# Nanobody mutations against ribosomal protein bL28

The target was large ribosomal subunit protein bL28 from Rhodopseudomonas palustris.

Target sequence: MSRRCELTAKGAQVGHKVSHSNIKTKRRFLPNLVNVTFLSDALGRPVRLRVSTNALKSVDHRGGLDGFLLKAKDAELSPKAVDIKRQIQKKKLTAELAALA

Starting nanobody, numbered sequentially rather than by an antibody scheme: QVQLQESGGGLVQAGGSLRLSCAVSGSISYIYKLGWYRQAPGKQREFVASILSGGSTDYRDSVKGRFTISRDNAKNTVYLQMNSLKPEDTAVYYCNALVEAYSDPGHLTYYWGQGTQVTVSS

Modelled complex:
Amino acid sequence: MSRRCELTAKGAQVGHKVSHSNIKTKRRFLPNLVNVTFLSDALGRPVRLRVSTNALKSVDHRGGLDGFLLKAKDAELSPKAVDIKRQIQKKKLTAELAALA
Amino acid sequence: QVQLQESGGGLVQAGGSLRLSCAVSGSISYIYKLGWYRQAPGKQREFVASILSGGSTDYRDSVKGRFTISRDNAKNTVYLQMNSLKPEDTAVYYCNALVEAYSDPGHLTYYWGQGTQVTVSS
Repeated sequence: MSRRCELTAKGAQVGHKVSHSNIKTKRRFLPNLVNVTFLSDALGRPVRLRVSTNALKSVDHRGGLDGFLLKAKDAELSPKAVDIKRQIQKKKLTAELAALA
Repeated sequence: QVQLQESGGGLVQAGGSLRLSCAVSGSISYIYKLGWYRQAPGKQREFVASILSGGSTDYRDSVKGRFTISRDNAKNTVYLQMNSLKPEDTAVYYCNALVEAYSDPGHLTYYWGQGTQVTVSS
């Protein structure tokens, strides 16, 4: 879905259970989304993701894409971001094994 | 195509001040965010400060009140005023920009500078 953050598990925000028995319907909140190209040090290539502005702030605070993904819990990440995290982990493990050989 | 050049690093005694500059050049349509990161030997690169195109700023907690980020849109330059410097602030400081280049409309790309050394002696 092109209207979802591809990094964090944040999606369209719906009004919570407070809209219970009221006639008032939930408001759909879509995070502000931007297309961003990150440079992944571990993968050695650009990674293009559509991300929320809140996710960008989190990436910044963790020193970039790789640091963000490696420190985040899988439950905090979108399925696409979990896949990228796994690729980074695999690359780092392969490099560590090559250094020990 | 987009280039970042840092300057203003150097050696300073604890309690002193430095001002870092970073000029952004190239085929730029829009600069969304400018920022500063730092990395000491053997440590992970860490966020220092950022400033959005609208002027909103953000800082690492350990530098709040001591460091000030600002930008000059006419010069496409970001500054980091560093006051009350401590030995713990010693690192290579990297400029970072999130930019829409004319060659890739509708997309923002991170660009990084080569870094400038800041050394704070006790």

All structures and binding outcomes described here were computed predictions, not measurements.

## The CDR2 margin, the CDR3 strand and target Asp60

The first design changed binder tyrosine 59 to aspartate, at a CDR2 position that only grazed target His61. The sequence containing this mutation was predicted to bind with about the same tightness, so the starting nanobody remained the running best. Asp59 found no lasting partner, suggesting that the position lay too far out to matter much.

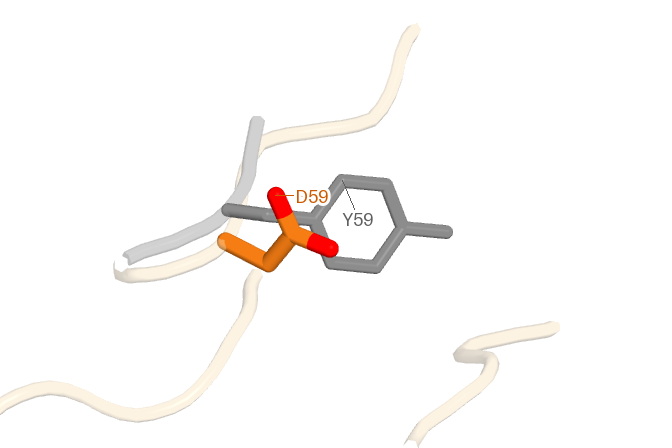
Binder tyrosine 59 to aspartate, with the old side chain gray and the new one orange; target residues, blue in these close-ups, were too distant to draw. Dashes in these pictures mark polar contacts in a single prediction; a bond that most other predictions lack is treated as absent in the text.

The next design combined three CDR3 mutations: leucine 98 to isoleucine, histidine 107 to aspartate and leucine 108 to valine. Leu98 had rested against target Leu56, while His107 touched target Asn35 and hydrogen-bonded to Arg48. Leu108 had covered target Val34 and paired its backbone with Asn35 and Thr37. Basically, the mutations pushed predicted binding downward, and they were dropped. No reliable pose emerged. The β-branched replacements may have fitted poorly, but no single mutation could be blamed.

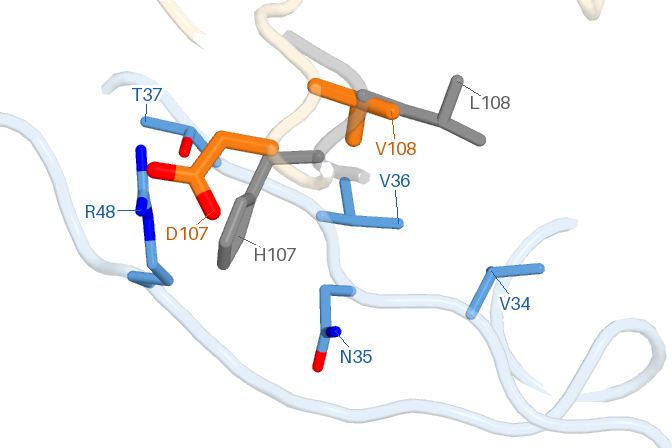
Binder leucine 108 to valine and histidine 107 to aspartate, laid onto the earlier pose beside target Val34, Asn35, Thr37 and Arg48.

In CDR1, changing lysine 33 to tyrosine replaced a residue that formed a salt bridge with Asp60 on a target helix. With this mutation, the complex was expected to form less readily, and lysine stayed. The variant could not be placed with confidence. A neutral ring cannot supply lysine's positive charge, so loss of the salt bridge was a likely cause.

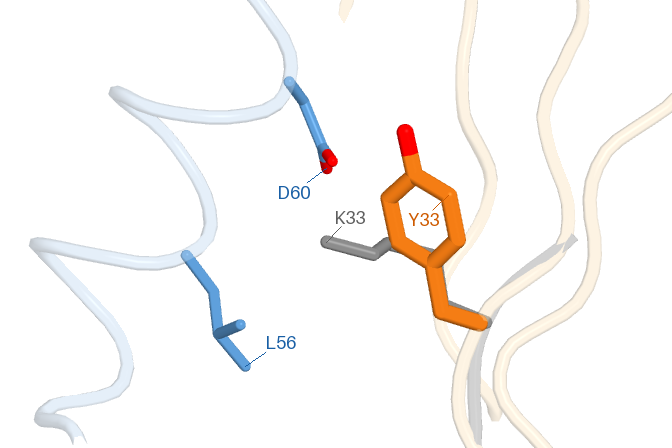
Binder lysine 33 to tyrosine, overlaid on the earlier pose with target Leu56 and Asp60.

Another CDR3 design changed histidine 107 to tyrosine, leucine 108 to tyrosine and tyrosine 110 to tryptophan. His107 had touched target Asn35 and Arg48, and Leu108 target Val34. Tyr110 had lain across target Val36, Phe38 and Leu56, with a hydrogen bond to Asp60 and a backbone bond to Thr37. Once these mutations were made, the modelled binder gripped about as tightly as the running best, which was kept.

Tyr107 held the same neighbours without the hydrogen bond, and Tyr108 preserved the backbone pairing. Trp110 rested only against target Asp60, while binder Leu98 picked up target Val36. Gains and losses may have cancelled.

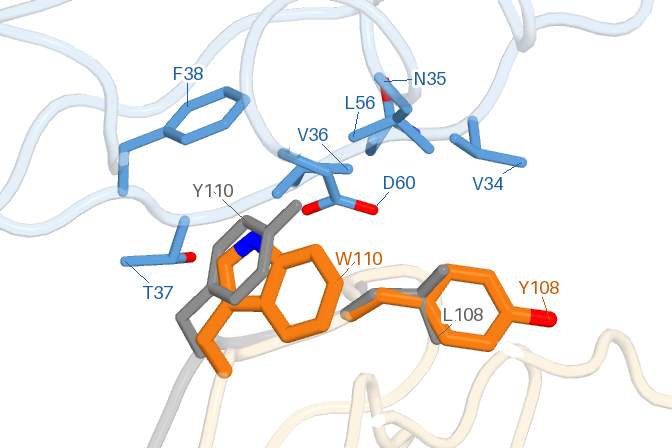
Binder tyrosine 110 to tryptophan and leucine 108 to tyrosine, with target Val34 through Phe38, Leu56 and Asp60.

The mutation of binder tyrosine 32 to leucine removed a CDR1 ring that only brushed target Thr53 and Leu56. With it, the prediction was that the binder might well bind less avidly, and it was set aside. There was no dependable pose, and the faint original contacts did not explain the loss.

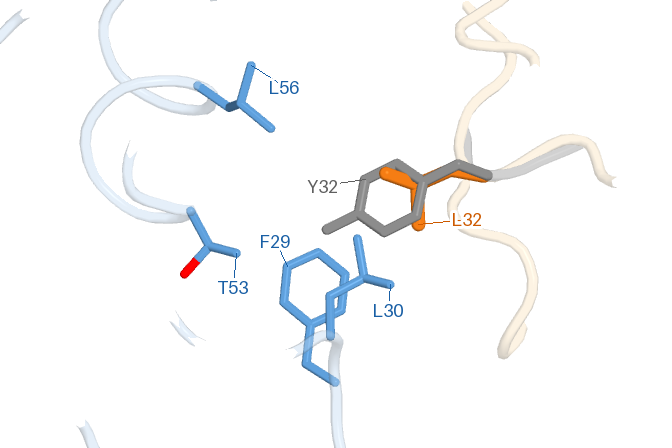
Binder tyrosine 32 to leucine, near target Phe29, Leu30, Thr53 and Leu56.

Binder histidine 107 to serine shortened the side chain that had leaned on target Asn35 and Arg48 and hydrogen-bonded to the latter. The sequence containing it was predicted to bind more tightly and became the running best. Ser107 kept a hydrogen bond to target Arg48 without the ring's packing. Binder Trp112 gained contact with target Leu39, while binder Phe47 and Leu98 drew away from target Asp60 and Leu56, respectively. A small polar residue may have let CDR3 settle more comfortably along the target strand.

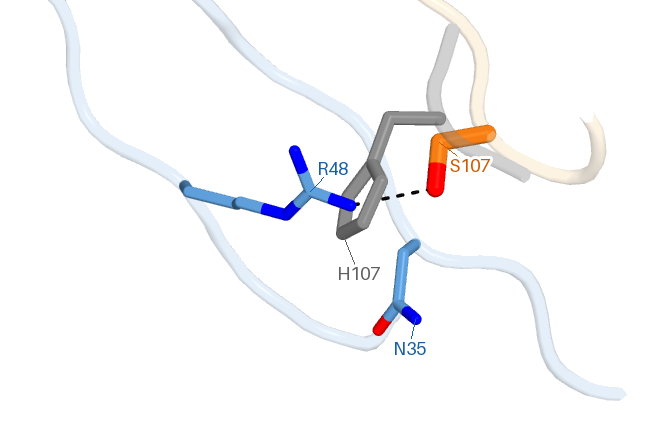
Binder histidine 107 to serine, beside target Asn35 and Arg48.

## The hydrophobic patch and the surrounding loops

The Ser107 binder then received tyrosine 32 to histidine, threonine 109 to serine and tyrosine 110 to isoleucine. Tyr32 had no stable contact at this point, Thr109 sat against target Thr37, and Tyr110 covered the target's Val36, Phe38 and Leu56 patch. In essence, the mutations pushed computed binding downward and were not kept.

His32 reached target Arg28 and Leu30, but Ser109 scarcely met target Thr37. Ile110 retained target Val36, Phe38 and the backbone bond while losing Leu56 and Asp60. The shorter CDR3 side chains plausibly cost more than His32 added, though their effects were not separated.

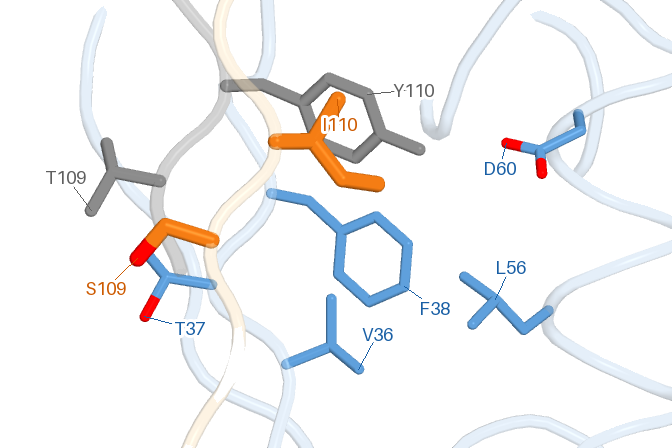
Binder tyrosine 110 to isoleucine and threonine 109 to serine, with target Val36, Thr37, Phe38, Leu56 and Asp60.

Binder tyrosine 110 to glycine removed the whole side chain that spanned this patch and bonded to target Asp60. With the mutation, the complex was predicted to form far less readily, so tyrosine stayed. Gly110 kept only the backbone bond to target Thr37, and binder Arg45 lost its hydrogen bond to the backbone of target Gly63. Backbone pairing apparently could not substitute for the ring, and glycine's flexibility may have added to the cost.

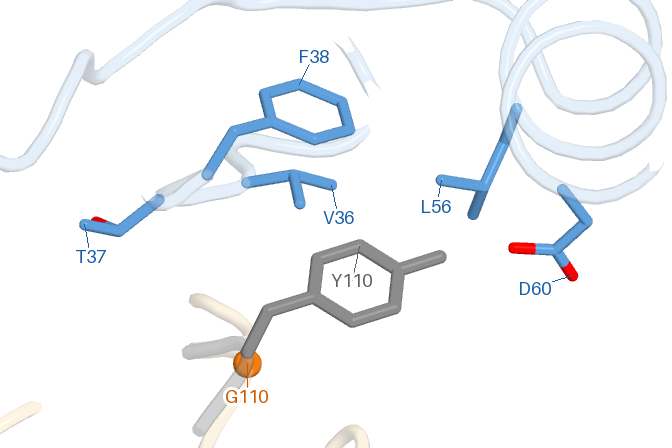
Binder tyrosine 110 to glycine, facing target Val36, Thr37, Phe38, Leu56 and Asp60.

In CDR1, leucine 34 to asparagine altered a binder residue with no persistent target contact. Once it was made, the binder was expected to grip more tightly than the running best, and this design took its place. Asn34 made no steady contact either, but binder Tyr30 now lay against target Arg27 and hydrogen-bonded to the backbone of target Arg28. The benefit was probably indirect, through a change in how CDR1 sat.

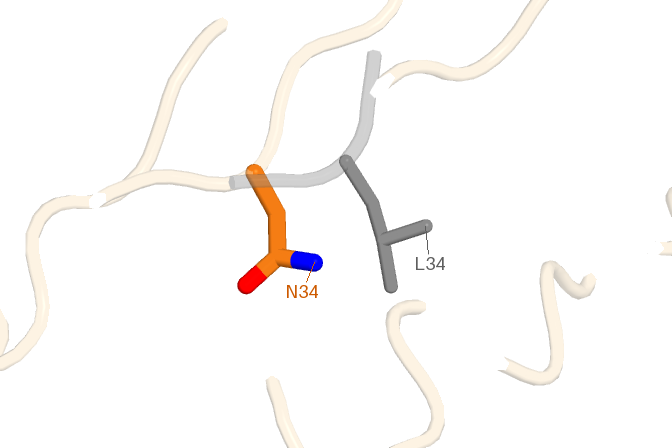
Binder leucine 34 to asparagine, with no target residue near enough to draw.

With Asn34 and Ser107 carried forward, binder glutamate 100 to aspartate shortened a CDR3 residue that formed a salt bridge with target Arg28. By prediction, this binder might well bind just as before, and the running best stood. Asp100 preserved the bridge, and binder Ser107 switched its hydrogen bond from target Arg48 to the Asn35 backbone. Either length of acid seemed able to reach target Arg28.

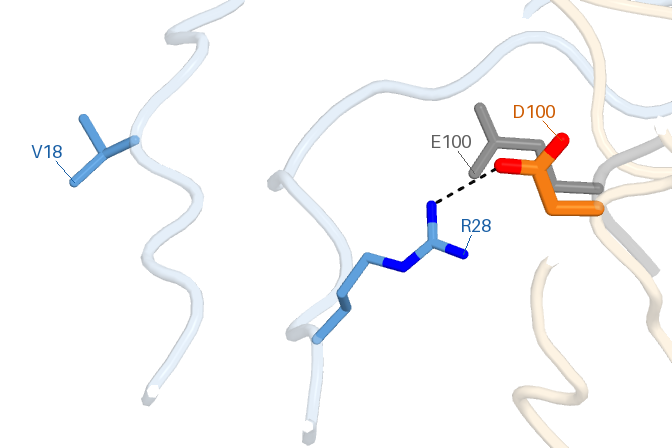
Binder glutamate 100 to aspartate, with target Val18 and Arg28.

Binder tyrosine 110 to asparagine put a small amide where the ring had met target Val36, Phe38, Leu56 and Asp60. The sequence containing it was predicted to bind far more loosely and was discarded. No trustworthy pose was found. Asparagine can form hydrogen bonds, but was probably too short and polar to cover the hydrophobic patch.

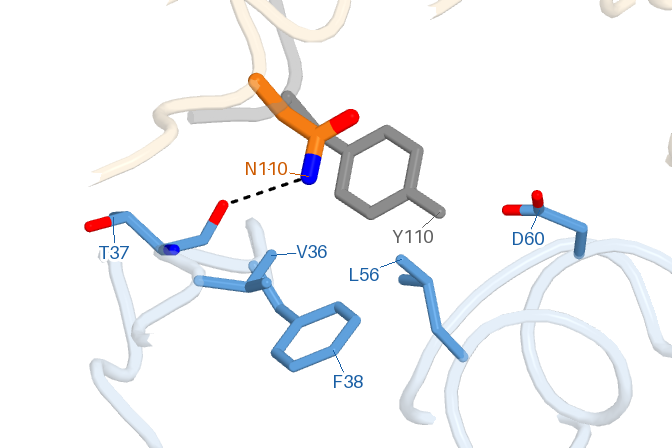
Binder tyrosine 110 to asparagine, beside target Val36, Thr37, Phe38, Leu56 and Asp60.

## The target's basic strand and the CDR3 flank

One design joined binder tyrosine 30 to glutamate, leucine 98 to phenylalanine and leucine 108 to glutamate. Tyr30 had lain along target Arg27 and Arg28, Leu98 had skimmed target Val36 and Leu56, and Leu108 had nestled against target Leu30 and Val34. Basically, the set pushed predicted binding sharply downward and was rejected. The pose was uncertain. A charge among nonpolar neighbours at 108, or crowding at 98, could have contributed.

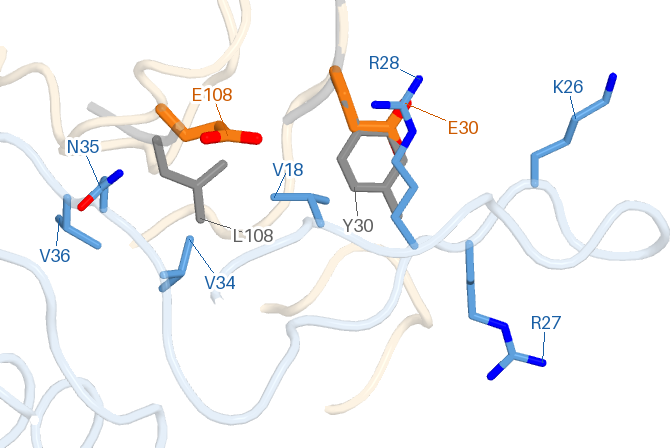
Binder leucine 108 to glutamate and tyrosine 30 to glutamate, laid onto the earlier pose near target Arg27, Arg28, Val34 and Asn35.

Binder tyrosine 30 to asparagine came next, together with lysine 33 to asparagine and leucine 98 to histidine. The old residues had supplied, respectively, contacts with target Arg27 and Arg28, the bridge to target Asp60, and a light touch on the hydrophobic patch. With these mutations, the complex was expected to form far less readily, and none was kept. The binder had no reliable placement. Losing the Lys33 charge fitted the earlier result there, although the other mutations may also have mattered.

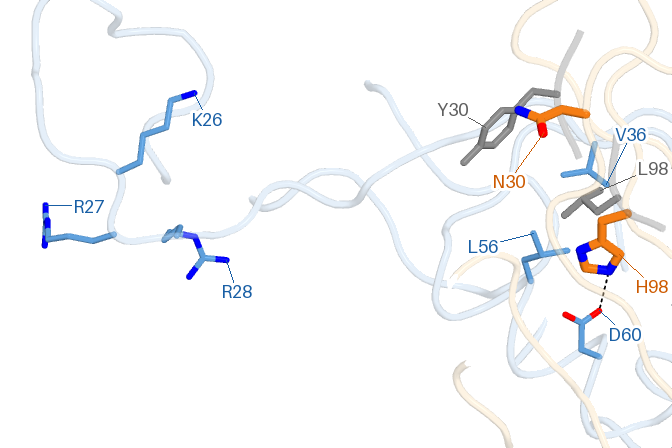
Binder tyrosine 30 to asparagine and leucine 98 to histidine, with target Arg27, Arg28, Val36, Leu56 and Asp60.

Serine 103 to aspartate added a charge at a CDR3 position without a regular target partner. Once it was made, the modelled binder gripped about as tightly as the running best, which stayed. Asp103 also lacked a partner, so its charge presumably had little to act on.

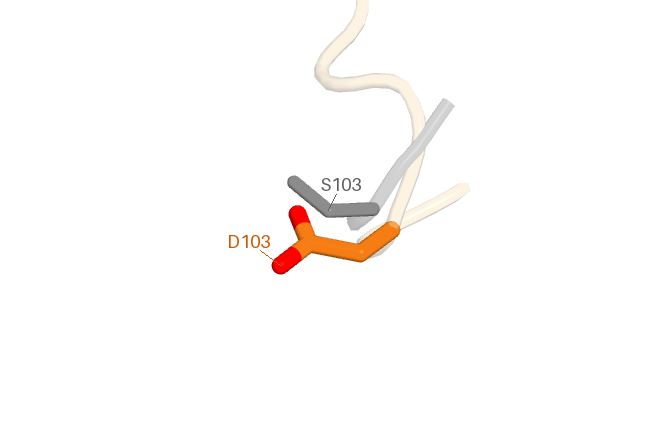
Binder serine 103 to aspartate, with no target residue within drawing distance.

Another design changed binder glycine 54 to glutamine, threonine 109 to glutamine and tyrosine 110 to tryptophan. Gly54 in CDR2 had grazed target Arg27, Thr109 had touched target Thr37, and Tyr110 had covered the hydrophobic patch. With these, the prediction was that the binder might well bind far less avidly, and they were dropped.

The pose shifted. Gln54 had no steady partner, Gln109 and Trp110 made only glancing contacts, and binder Tyr30 left target Arg27 and Arg28. Tryptophan again failed to reproduce tyrosine's contacts, but an earlier design had tolerated it, so it could not take sole blame.

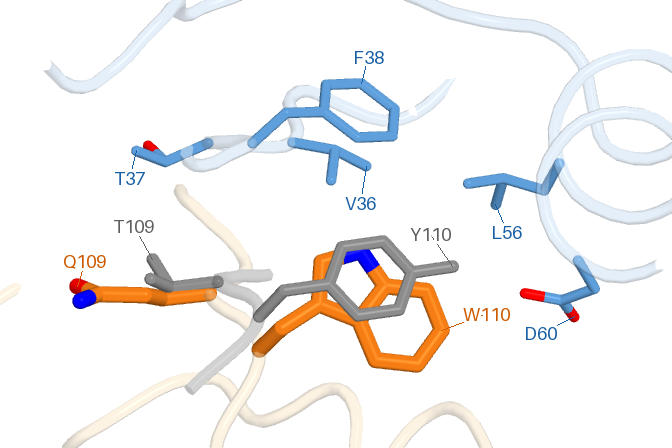
Binder tyrosine 110 to tryptophan and threonine 109 to glutamine, with target Val36, Thr37, Phe38, Leu56 and Asp60.

## The CDR1 aromatics and the rim

Binder tyrosine 30 to glutamate was then made alone, replacing the ring beside target Arg27 and Arg28. The sequence containing it bound with essentially unchanged predicted tightness and was not adopted. Glu30 formed no lasting contact despite the nearby positive charges. Tyr30's contacts therefore seemed dispensable, and the earlier large loss involving Glu30 probably depended on its companion mutations.

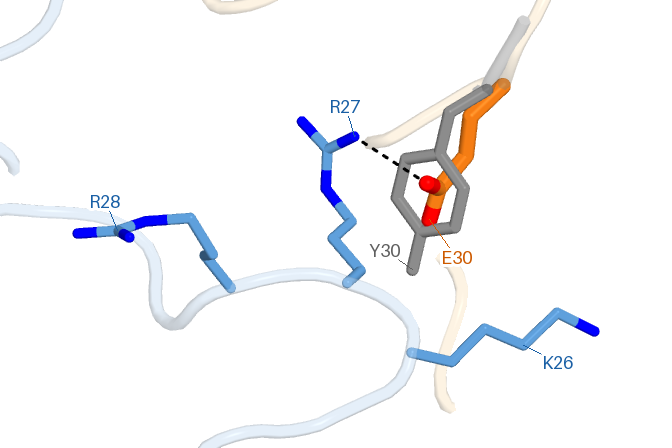
Binder tyrosine 30 to glutamate, near target Lys26, Arg27 and Arg28.

Binder tyrosine 32 to threonine removed a ring that by now rested on target Leu30. Basically, it moved predicted binding nowhere, leaving the running best in place. Thr32 had no stable partner, and binder Tyr30 lost its hold on target Arg27 and Arg28, again suggesting that this edge contributed little. The contrast with leucine at 32 may have reflected the side chain or the changed background.

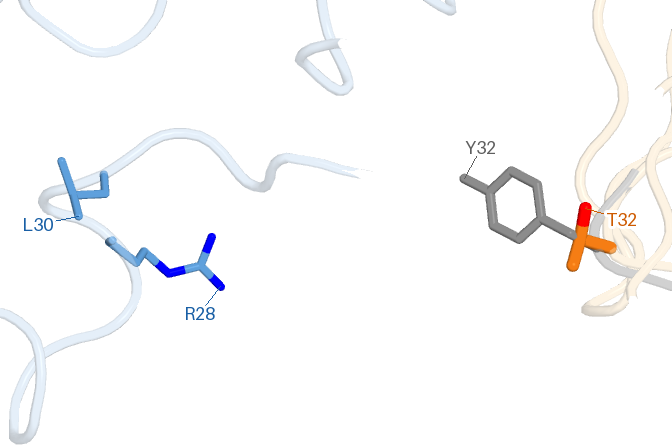
Binder tyrosine 32 to threonine, with target Arg28 and Leu30.

Binder tyrosine 30 to phenylalanine took the hydroxyl from a residue that touched target Arg27 and Arg28 and bonded to the latter's backbone. With this mutation, the complex was predicted to form about as readily, and tyrosine was retained. Phe30 still lay against both arginines without the hydrogen bond, which thus appeared to be worth little.

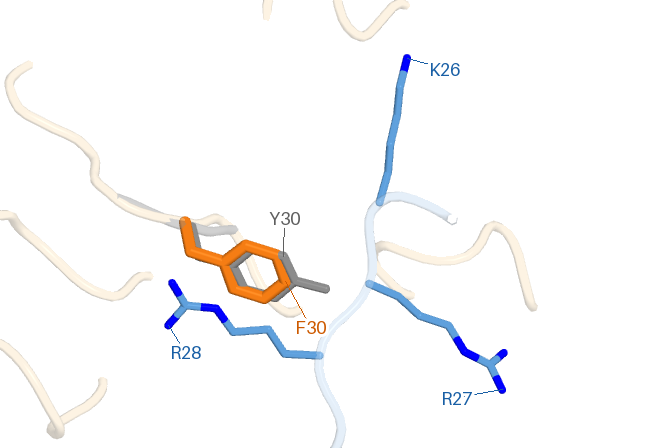
Binder tyrosine 30 to phenylalanine, beside target Lys26, Arg27 and Arg28.

A design spanning all three CDRs changed isoleucine 28 to phenylalanine, leucine 52 to threonine and tyrosine 102 to proline. None of these binder residues had touched the target consistently. Once the mutations were made, the binder was predicted to grip more tightly than the running best, and all three were kept. The new residues made no steady contacts either, so contacts did not explain the gain. Proline might have stiffened CDR3, but no mutation was tested alone.

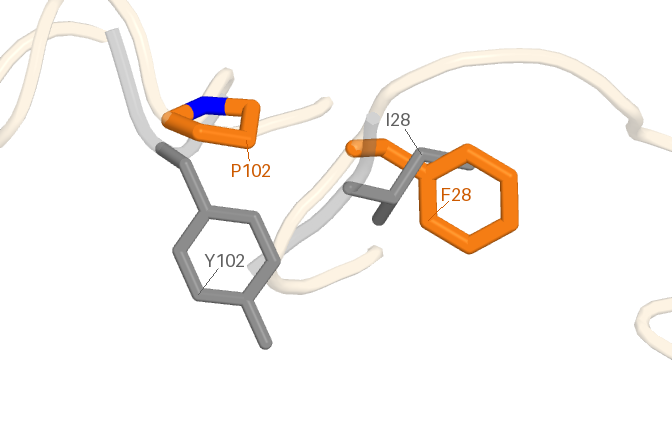
Binder isoleucine 28 to phenylalanine and tyrosine 102 to proline, with no target residue close enough to show.

## The whole interface

The overall best design carried isoleucine 28 to phenylalanine, leucine 34 to asparagine, leucine 52 to threonine, tyrosine 102 to proline and histidine 107 to serine. It was predicted to bind far better than the starting nanobody, with a confidently modelled interface.

Final sequence: QVQLQESGGGLVQAGGSLRLSCAVSGSFSYIYKNGWYRQAPGKQREFVASITSGGSTDYRDSVKGRFTISRDNAKNTVYLQMNSLKPEDTAVYYCNALVEAPSDPGSLTYYWGQGTQVTVSS

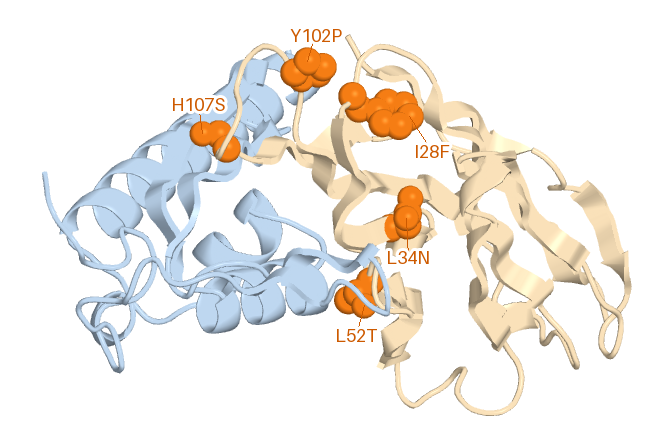
The whole final complex, with the target pale blue, the binder pale orange and side chains that differ from the start as orange spheres.

The predictions favored a binder whose CDR3 paired its backbone, at 108 and 110, with target Asn35 and Thr37. Tyrosine suited 110 best, covering target Val36, Phe38 and Leu56 while bonding to Asp60. They also favored a positive lysine at binder 33, opposite that same aspartate, and a small polar serine at 107 beside target Arg48. The best design kept nonpolar Leu108 on target Val34 and Thr109 on target Thr37. It also had salt bridges from binder Arg45, Glu100 and Asp104 to target Asp41, Arg28 and Arg48, respectively, although the need for those charges was never tested.

Binder positions 30, 59 and 103 tolerated the single mutations tried, position 32 gave mixed results, and some gains came from loop residues without steady target contacts. The predictions argued most clearly against small side chains at 110 and against giving up Lys33. More tentatively, since the evidence came from combined mutations, they discouraged a charge at 108 and replacements of Leu98 or Thr109.